# Side-chain substitutions in an antibody Fv designed against HPr

The target was the phosphocarrier protein HPr from Bacillota: MIQAIVEITNNEGLHARPASDFSKTSMKYKSEIKVYKNNEEKAYNPKSILSVMSMGAVKGDVLRIEASGEDEAAAIEGLKTILENCNK

The starting binder was an antibody Fv: VH: QVQLVQSGAEVKKPGASVKVSCKASGYISALDVFNWMRQAPGQGLEWMGWITPYGGTTKYADKFQGRVTFTLDTSISTAYMELSRLRSDDTAVYYCAREYILLGVIDYWGQGTLVTVSS VL: DVVMTQSPLSLPVTLGQPASISCRSSQSLLDPLLIDDLHWYLQKPGQSPQLLIYKVSNRFSGVPDRFSGSGSGTDFTLKISRVEAEDVGVYYCMQDLQDTYTFGQGTKLEIK

Folding the sequences together gives this model.
């Protein structure tokens, strides 16, 4: 299991385009993936577009991504990059 | 700009296998998903499946499940597609293409590889 | 599988005139985030396909602004405002909503 932490700094947050890219990217990996917002106990499933929508990440939110499986490193790199591109 | 260079044309007999290579210019990263398509003579495009980088997850179109295998060698920036138990109706141009995560779409295609299956 | 149906399959056009190509999907391509996963490709004679329009209406780098895309859900349209000789080829719509992708049958554009 490995993790990455990304703060959302874009004024619009994790809005429709990057949220869709994030969810669709996560679906390509075999690893189990969980996302935690602001150290809350609730785990979001990024492989569910509805789960990503319910997370509703906004500017200032800190997301922790956990991936466990054969492709965990690739999953973290891809998902981290999507969120970092959102912040631009 | 990404360039994808595929291996040369092949002639095969029914029952054989073919392995097509696709070399990407530059480094393959976690942002690159490789897709394979084919196009029979005079026909449209047909999606065969995709593979994630780092020898990862594959998805095959149902039609090819059990006959096709995708592999990826990141050390030489090369994707491979192997199709087994070839039939005459597998005669086609086979394309590799990059799907770029930050764009969310297939953006660049290789030049194609003609595979002819004949007795 | 999502079936993509293009119309027309053959499109002869006079140089300088507009052209319009329709693509219909067997199910909605609109995801819960209101993004339609519908893309357009052009395959010029003797060439590999090239991306024109992605996610309905976004022109890919280097694509002239005479190409435009529109639509939502199940009905999508590619328009060429003034056809040029270099626009000849076969146009394909493609969907990638989920983990399996499908192309339309193709629309062959020719100068008459």
């Amino acid at each position: 299991m490995i993790q990455a932490i990304v703060e959302i700094t874009n004024n619009e947050g994790l809005h429709a385009r990057p949220a869709s890219d994030f969810s669709k990217t996560s679906m390509k990996y075999k690893s189990e993936i969980k996302v935690y917002k602001n150290n809350e106990e609730k785990a979001y499933n990024p492989k569910s577009i509805l789960s990503v929508m319910s997370m509703g990440a906004v500017k200032g939110d800190v997301l922790r991504i956990e991936a466990s499986g054969e492709d965990e490193a690739a999953a973290i790199e891809g998902l981290k990059t999507i969120l970092e591109n959102c912040n631009k | 700009q990404v360039q994808l260079v595929q291996s040369g044309a092949e002639v095969k007999k029914p029952g054989a296998s073919v392995k097509v290579s696709c070399k990407a210019s530059g480094y393959i990263s976690a942002l690159d998903v490789f897709n394979w398509m084919r196009q029979a003579p005079g026909q449209g495009l047909e999606w065969m499946g995709w593979i994630t980088p780092y020898g990862g997850t594959t998805k095959y179109a149902d039609k090819f499940q059990g006959r096709v295998t995708f592999t990826l060698d990141t050390s030489i920036s090369t994707a491979y597609m192997e199709l087994s138990r070839l039939r005459s109706d597998d005669t086609a141009v086979y394309y590799c293409a990059r799907e770029y995560i930050l764009l969310g779409v297939i953006d660049y295609w290789g030049q194609g590889t003609l595979v002819t299956v004949s007795s | 599988d999502v079936v993509m149906t293009q119309s027309p399959l053959s499109l002869p056009v006079t140089l300088g005139q507009p052209a319009s190509i329709s693509c219909r999907s067997s199910q909605s391509l609109l995801d819960p985030l209101l993004i339609d996963d519908l893309h357009w490709y052009l395959q010029k004679p003797g060439q590999s396909p090239q991306l024109l329009i992605y996610k309905v209406s976004n022109r890919f780098s280097g694509v002239p602004d005479r190409f435009s895309g529109s639509g939502s859900g199940t009905d999508f349209t590619l328009k060429i405002s003034r056809v040029e000789a270099e626009d000849v080829g076969v146009y394909y719509c493609m969907q990638d909503l989920q983990d399996t992708y499908t192309f339309g049958q193709g629309t062959k554009l020719e100068i008459k």

Binder residues are labelled heavy or light and numbered sequentially along each chain; residues without a chain label belong to HPr. Structures and effects on binding alike were computed, and none was measured.

The site was largely helical. Heavy CDR-H1 and CDR-H3 lay against T25 and the stretch from E77 to N85, while CDR-H2 reached K30, D71 and A74. Light CDR-L1 covered A16, S20, K24, I49 and M53, and both chains met at K28. Each variant was made from, and compared with, the best design so far, called the parent.

## 1. Heavy T57->N

Heavy T57, in CDR-H2, lay against K30 and hydrogen-bonded to D71. The predicted effect of asparagine on binding was an improvement, and this variant became the parent. Heavy N57 still touched K30 but now bonded to the backbone of K28. Its longer amide probably reached a better-placed partner than the hydroxyl had.

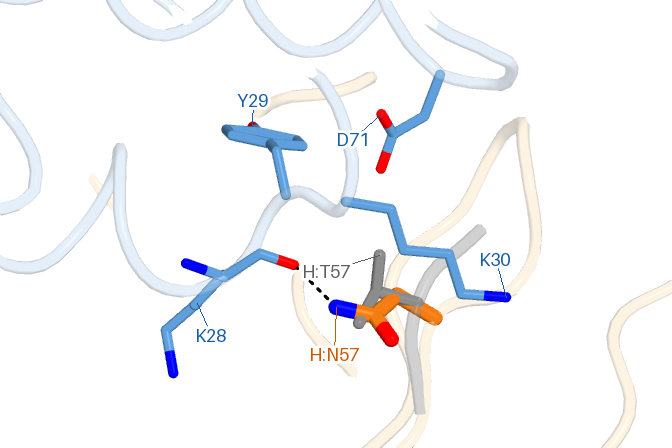
Heavy T57->N beside K28, K30 and D71, with the old side chain gray, the new one orange and target residues blue. The close-ups each come from a single predicted structure, whose polar contacts are dashed; the text follows the consensus of the predictions, so the two can differ.

## 2. Heavy E99->V

Heavy E99, in CDR-H3, formed a salt bridge with K28. With valine, computed binding showed a large regression from the parent. No reliable complex was obtained, but the substitution presumably left the enclosed lysine without its neutralising charge.

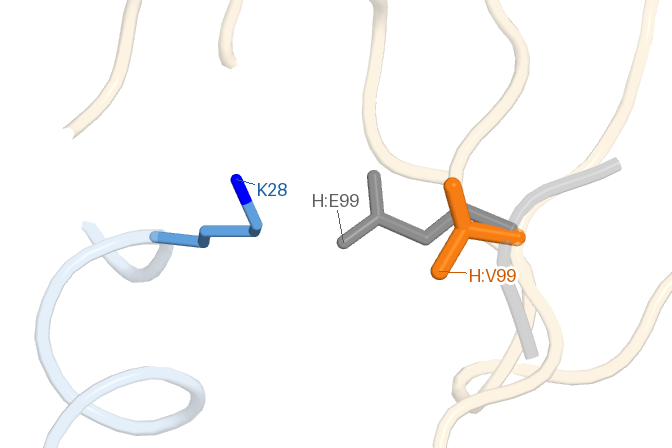
Heavy E99->V beside K28 of HPr.

## 3. Heavy T52->W + heavy G55->K

In CDR-H2, heavy T52 grazed K28, and heavy G55 only brushed K30, E70 and D71. By the model's reckoning, this variant was a weaker binder than the parent. The Fv sat differently, with heavy W52 against H15, A16 and M53, and heavy K55 just reaching M53 and G56. The original arrangement may have lacked room for the larger residues, although their effects were not separated.

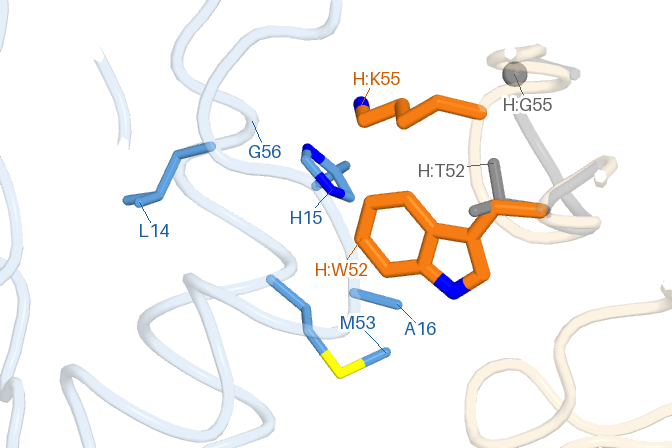
Heavy T52->W + heavy G55->K near H15, A16, M53 and G56, with the parent superimposed on the new pose.

## 4. Heavy A30->R

Heavy A30, in CDR-H1, touched A74 and E77. The modelled effect of arginine on binding was neutral, and the parent was retained. Heavy R30 kept both contacts and added a salt bridge to E77. The cost of desolvating and ordering a flexible side chain may have cancelled the attraction.

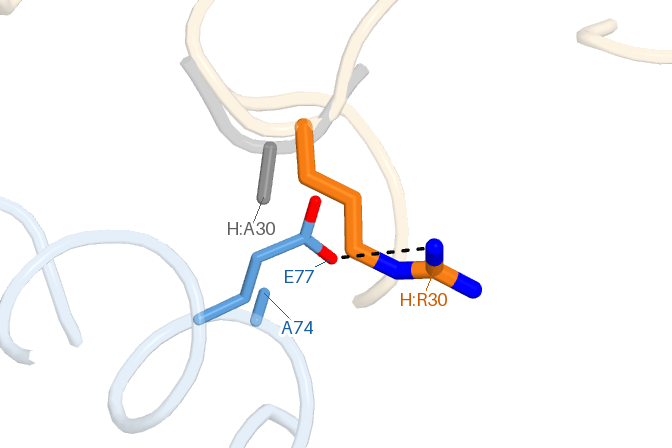
Heavy A30->R beside A74 and E77.

## 5. Heavy T52->Y + heavy I101->F

Heavy T52 made marginal contact with K28, while heavy I101, in CDR-H3, rested on T25 and I82. Predicted binding fell far below that of the parent. The Fv could not be placed with confidence. Crowding by an aromatic ring was a plausible cause, at either position or both.

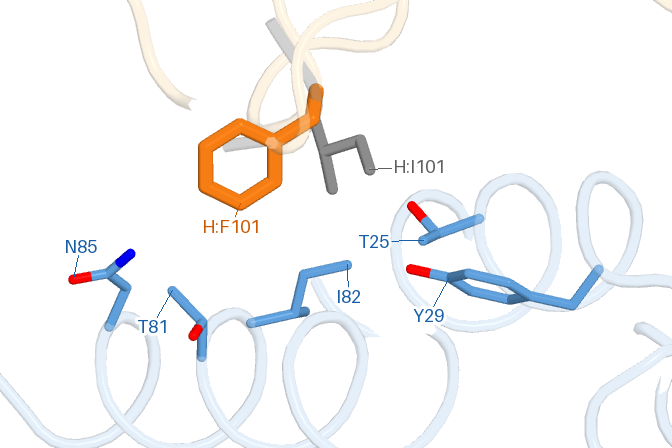
Heavy I101->F among T25, Y29, T81, I82 and N85.

## 6. Heavy N57->D

Heavy N57 bonded to the K28 backbone and touched K30. The model rated the aspartate variant a weaker binder than the parent. Heavy D57 gained a salt bridge to K30 but lost the backbone bond and sat close to the negative D71. Aspartate resembles asparagine in shape but lacks its hydrogen-bond donor, and that loss, together with repulsion, probably outweighed the new ion pair.

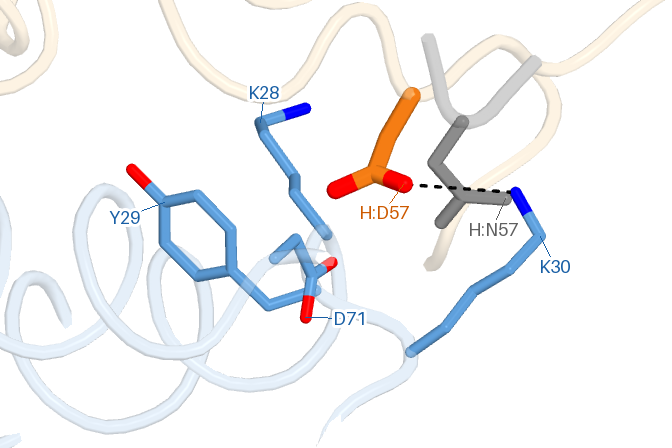
Heavy N57->D beside K28, K30 and D71.

## 7. Heavy I101->K + light Y101->Q

Heavy I101 contacted T25 and I82, and light Y101, in CDR-L3, hydrogen-bonded to K28. The computed effect on binding, judged against the parent, was a large reduction. No dependable structure emerged. A charge on a largely nonpolar patch, the loss of a partner for K28, or both could have been responsible.

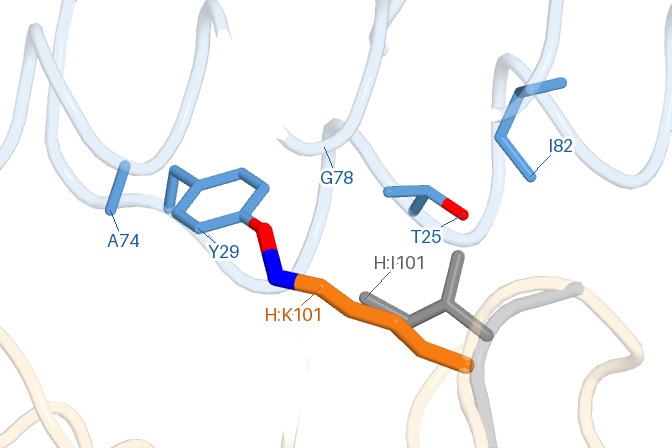
Heavy I101->K near T25, Y29, G78 and I82.

## 8. Heavy L31->N + heavy I101->N

Heavy L31, in CDR-H1, lay on T81, next to the contact of heavy I101 with T25 and I82. The pair brought a steep regression in predicted binding. The geometry of the complex was left uncertain. Polar amides were probably poor replacements for aliphatic groups against these helices, though neither substitution was tested alone.

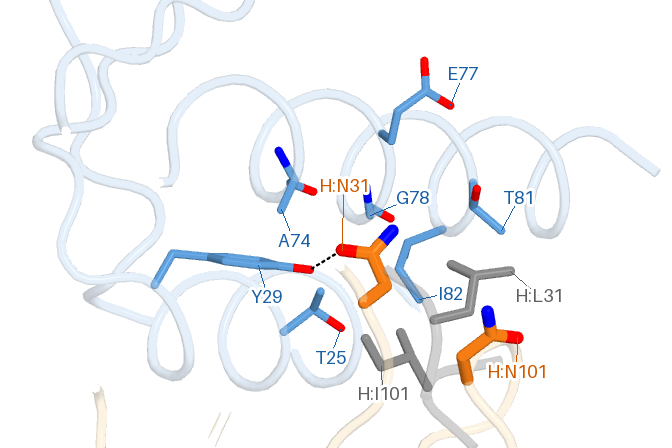
Heavy L31->N + heavy I101->N near T25, Y29, G78, T81 and I82.

## 9. Heavy W50->Y + light I35->Q

Heavy W50, in CDR-H2, flanked K28, and light I35, in CDR-L1, touched A16, R17 and S20. As modelled, this variant bound about as well as the parent, which was kept. Heavy Y50 still flanked K28, whereas light Q35 had no persistent contact. Light D99 gained a salt bridge to K28, and light P32 left L50. Either the lost contacts mattered little or the gain offset them.

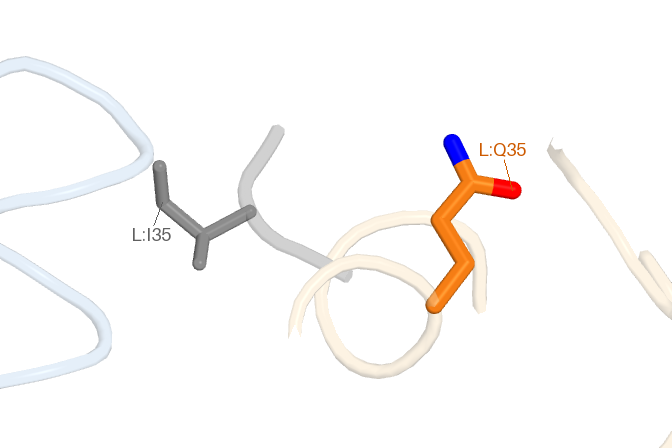
Light I35->Q with the parent superimposed on the new pose and no target residue near enough to draw.

## 10. Heavy W50->Q

Here the tryptophan flanking K28 was replaced on its own. The predicted effect on binding was neutral, leaving the parent in place. Heavy Q50 scarcely reached K28; elsewhere, light D31 gained a salt bridge to K24 and light I35 lost contact with A16. An aromatic ring therefore seemed dispensable at heavy position 50.

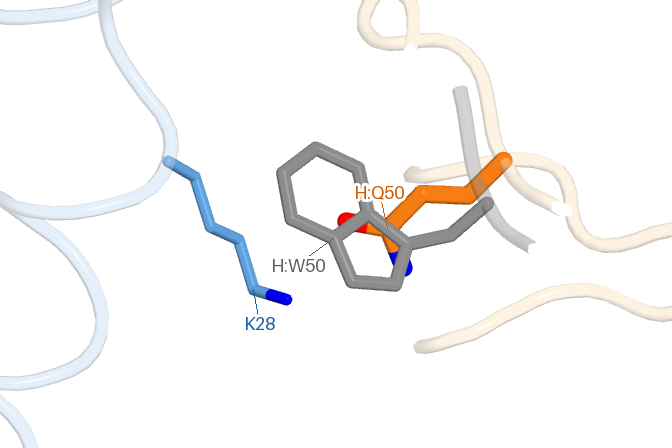
Heavy W50->Q beside K28.

## 11. Light L33->Y + light I35->G

In CDR-L1, light L33 covered A16, A19, S20, I49 and M53, and light I35 met A16, R17 and S20. Computed binding showed essentially no change from the parent, which stood. Light Y33 retained only I49 and M53, light G35 made no lasting contact, and light D31 lost S20 and I49. The backbone of heavy G55 gained a hydrogen bond to K30, but the contacts did not readily explain why the losses were tolerated.

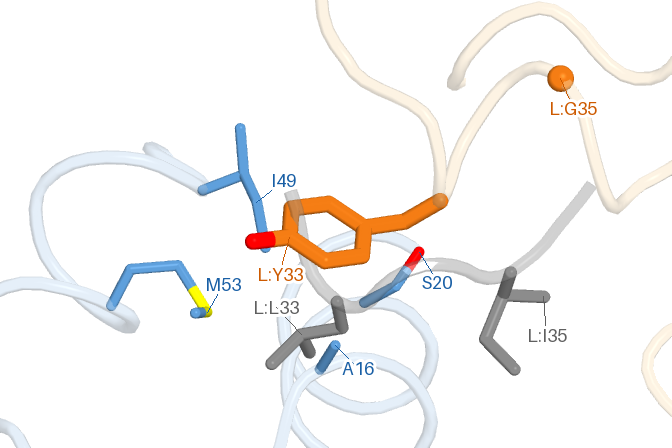
Light L33->Y + light I35->G near A16, S20, I49 and M53, with the parent superimposed on the new pose.

## 12. Heavy N57->E

The amide of heavy N57 bonded to the K28 backbone beside K30. By the model's reckoning, the glutamate variant was a far weaker binder than the parent. It yielded no trustworthy complex. Like aspartate, glutamate removed a donor and introduced negative charge near D71, and its extra length may have worsened the fit.

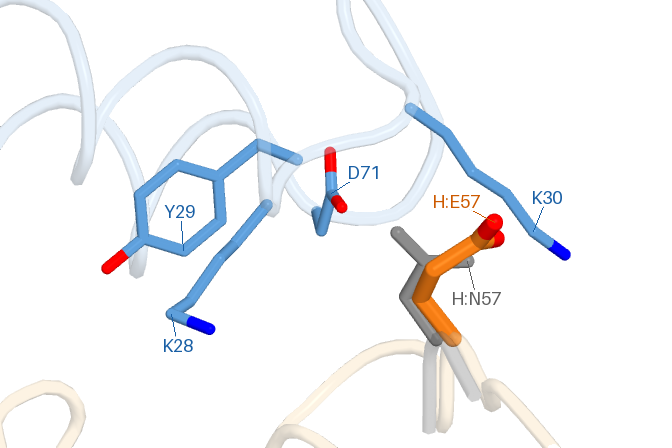
Heavy N57->E beside K28, K30 and D71.

## 13. Heavy A30->F + heavy W50->I

Heavy A30 touched A74 and E77, and heavy W50 lay along K28. The joint effect on modelled binding was neutral, and neither substitution was kept. Heavy F30 extended its contacts to A73, while heavy I50 only grazed K28. The result agreed with the tolerance both positions had shown when changed singly.

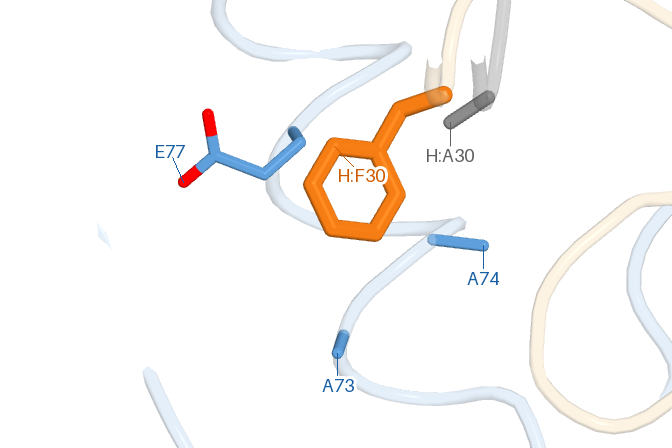
Heavy A30->F beside A73, A74 and E77.

## 14. Heavy I101->L

Heavy I101, resting on T25 and I82, was exchanged for its isomer. Predicted binding showed a large improvement, and this variant became the parent, with heavy N57 carried forward. Heavy L101 lay against T25 and K28. Heavy L31 gained contact with G78 and light D31 a salt bridge to K24, while heavy V33 left K28 and light I35 left A16. Since size and hydrophobicity hardly changed, shape was the likely cause: leucine branches one carbon further from the backbone, which may have let the surrounding loops settle better.

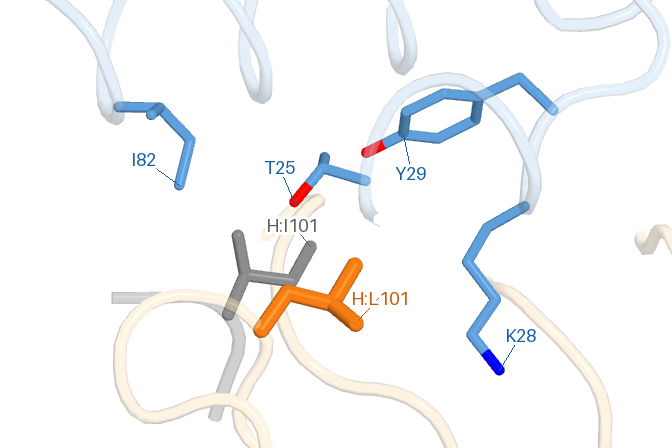
Heavy I101->L among T25, K28, Y29 and I82.

## 15. Heavy L31->K + heavy G55->H

In the new parent, heavy L31 contacted G78, T81 and I82, and the backbone of heavy G55 hydrogen-bonded to K30. The model made this variant a much weaker binder than the parent. No binding mode could be assigned reliably. Lysine may have buried a charge against the helix, or histidine may have disturbed a turn suited to glycine.

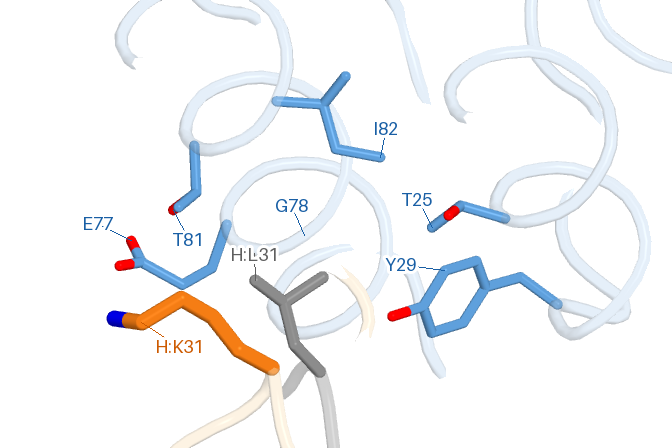
Heavy L31->K near E77, G78, T81 and I82.

## 16. Heavy A30->V

Heavy A30 touched A74 and E77, and its backbone now hydrogen-bonded to Y29. The predicted effect of valine on binding was neutral, so alanine stayed. Heavy V30 kept A74 and E77 without the backbone bond, and heavy V33 regained K28. Extra bulk again seemed to offer little at this position.

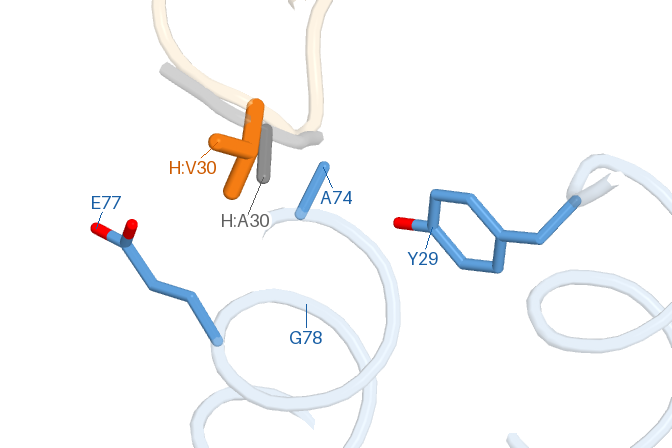
Heavy A30->V beside Y29, A74, E77 and G78.

## 17. Heavy Y54->F + light L33->F

Heavy Y54, in CDR-H2, rested on A74, and light L33 covered A16, A19, S20, I49 and M53. Computed binding improved on the parent, and both substitutions were kept. Heavy F54 stayed on A74, while light F33 preserved the leucine's contacts and also reached V52. Heavy V33 regained K28, and light I35 regained A16. Fuller coverage of the hydrophobic patch was a plausible reason, but removal of the heavy Y54 hydroxyl could also have contributed.

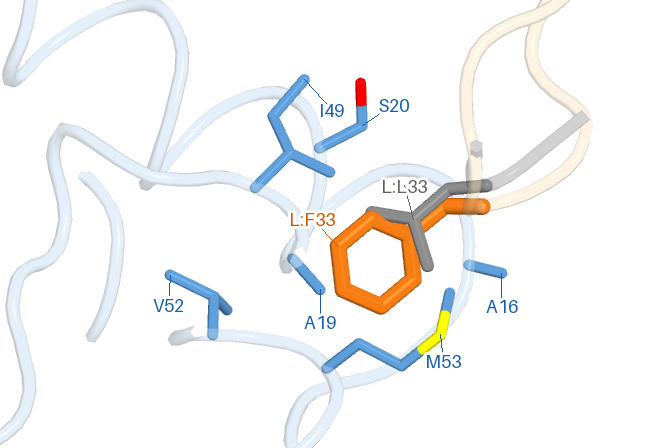
Light L33->F among A16, A19, S20, I49, V52 and M53.

## The best design and what the predictions favored

The best design carried heavy Y54->F + heavy T57->N + heavy I101->L + light L33->F: VH: QVQLVQSGAEVKKPGASVKVSCKASGYISALDVFNWMRQAPGQGLEWMGWITPFGGNTKYADKFQGRVTFTLDTSISTAYMELSRLRSDDTAVYYCAREYLLLGVIDYWGQGTLVTVSS VL: DVVMTQSPLSLPVTLGQPASISCRSSQSLLDPFLIDDLHWYLQKPGQSPQLLIYKVSNRFSGVPDRFSGSGSGTDFTLKISRVEAEDVGVYYCMQDLQDTYTFGQGTKLEIK

Its interface was modelled with confidence, and its predicted binding was far better than that of the starting Fv.

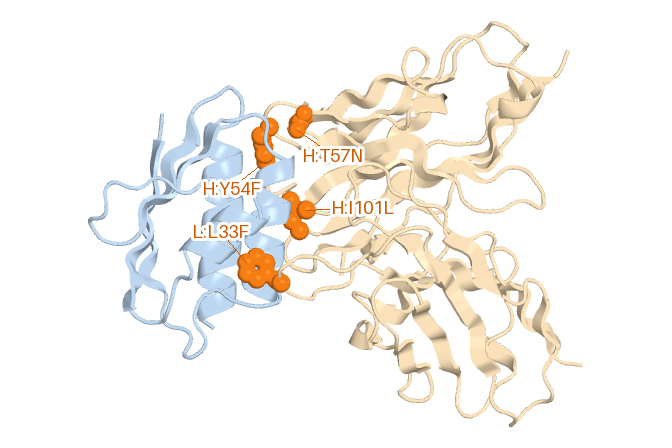
The whole final complex, with HPr pale blue, the Fv pale orange and the side chains that differ from the start as orange spheres.

The predictions favored a binder that surrounded K28 and answered its charge. Heavy E99 supplied the salt bridge, light Y101 a hydrogen bond, and the neutral amide of heavy N57 a bond to the backbone. Beside this centre they favored aliphatic residues against the helices, particularly leucine at heavy 101 and, on the evidence of paired substitutions only, at heavy 31. Phenylalanines at light 33, over I49, V52 and M53, and at heavy 54, over A74, were favored together. Light D31 and light D37 paired with K24, although neither was varied.

The predictions disfavored removing the acid at heavy 99 or introducing one at heavy 57. They also disfavored the pairs that placed polar or charged residues at heavy 31 or 101, or bulky ones at heavy 52 or 55, though individual responsibility remained unresolved. Heavy 30, heavy 50 and light 35 accepted varied side chains without predicted gain, and added contacts at heavy 30 counted for less than matching shape and charge around K28.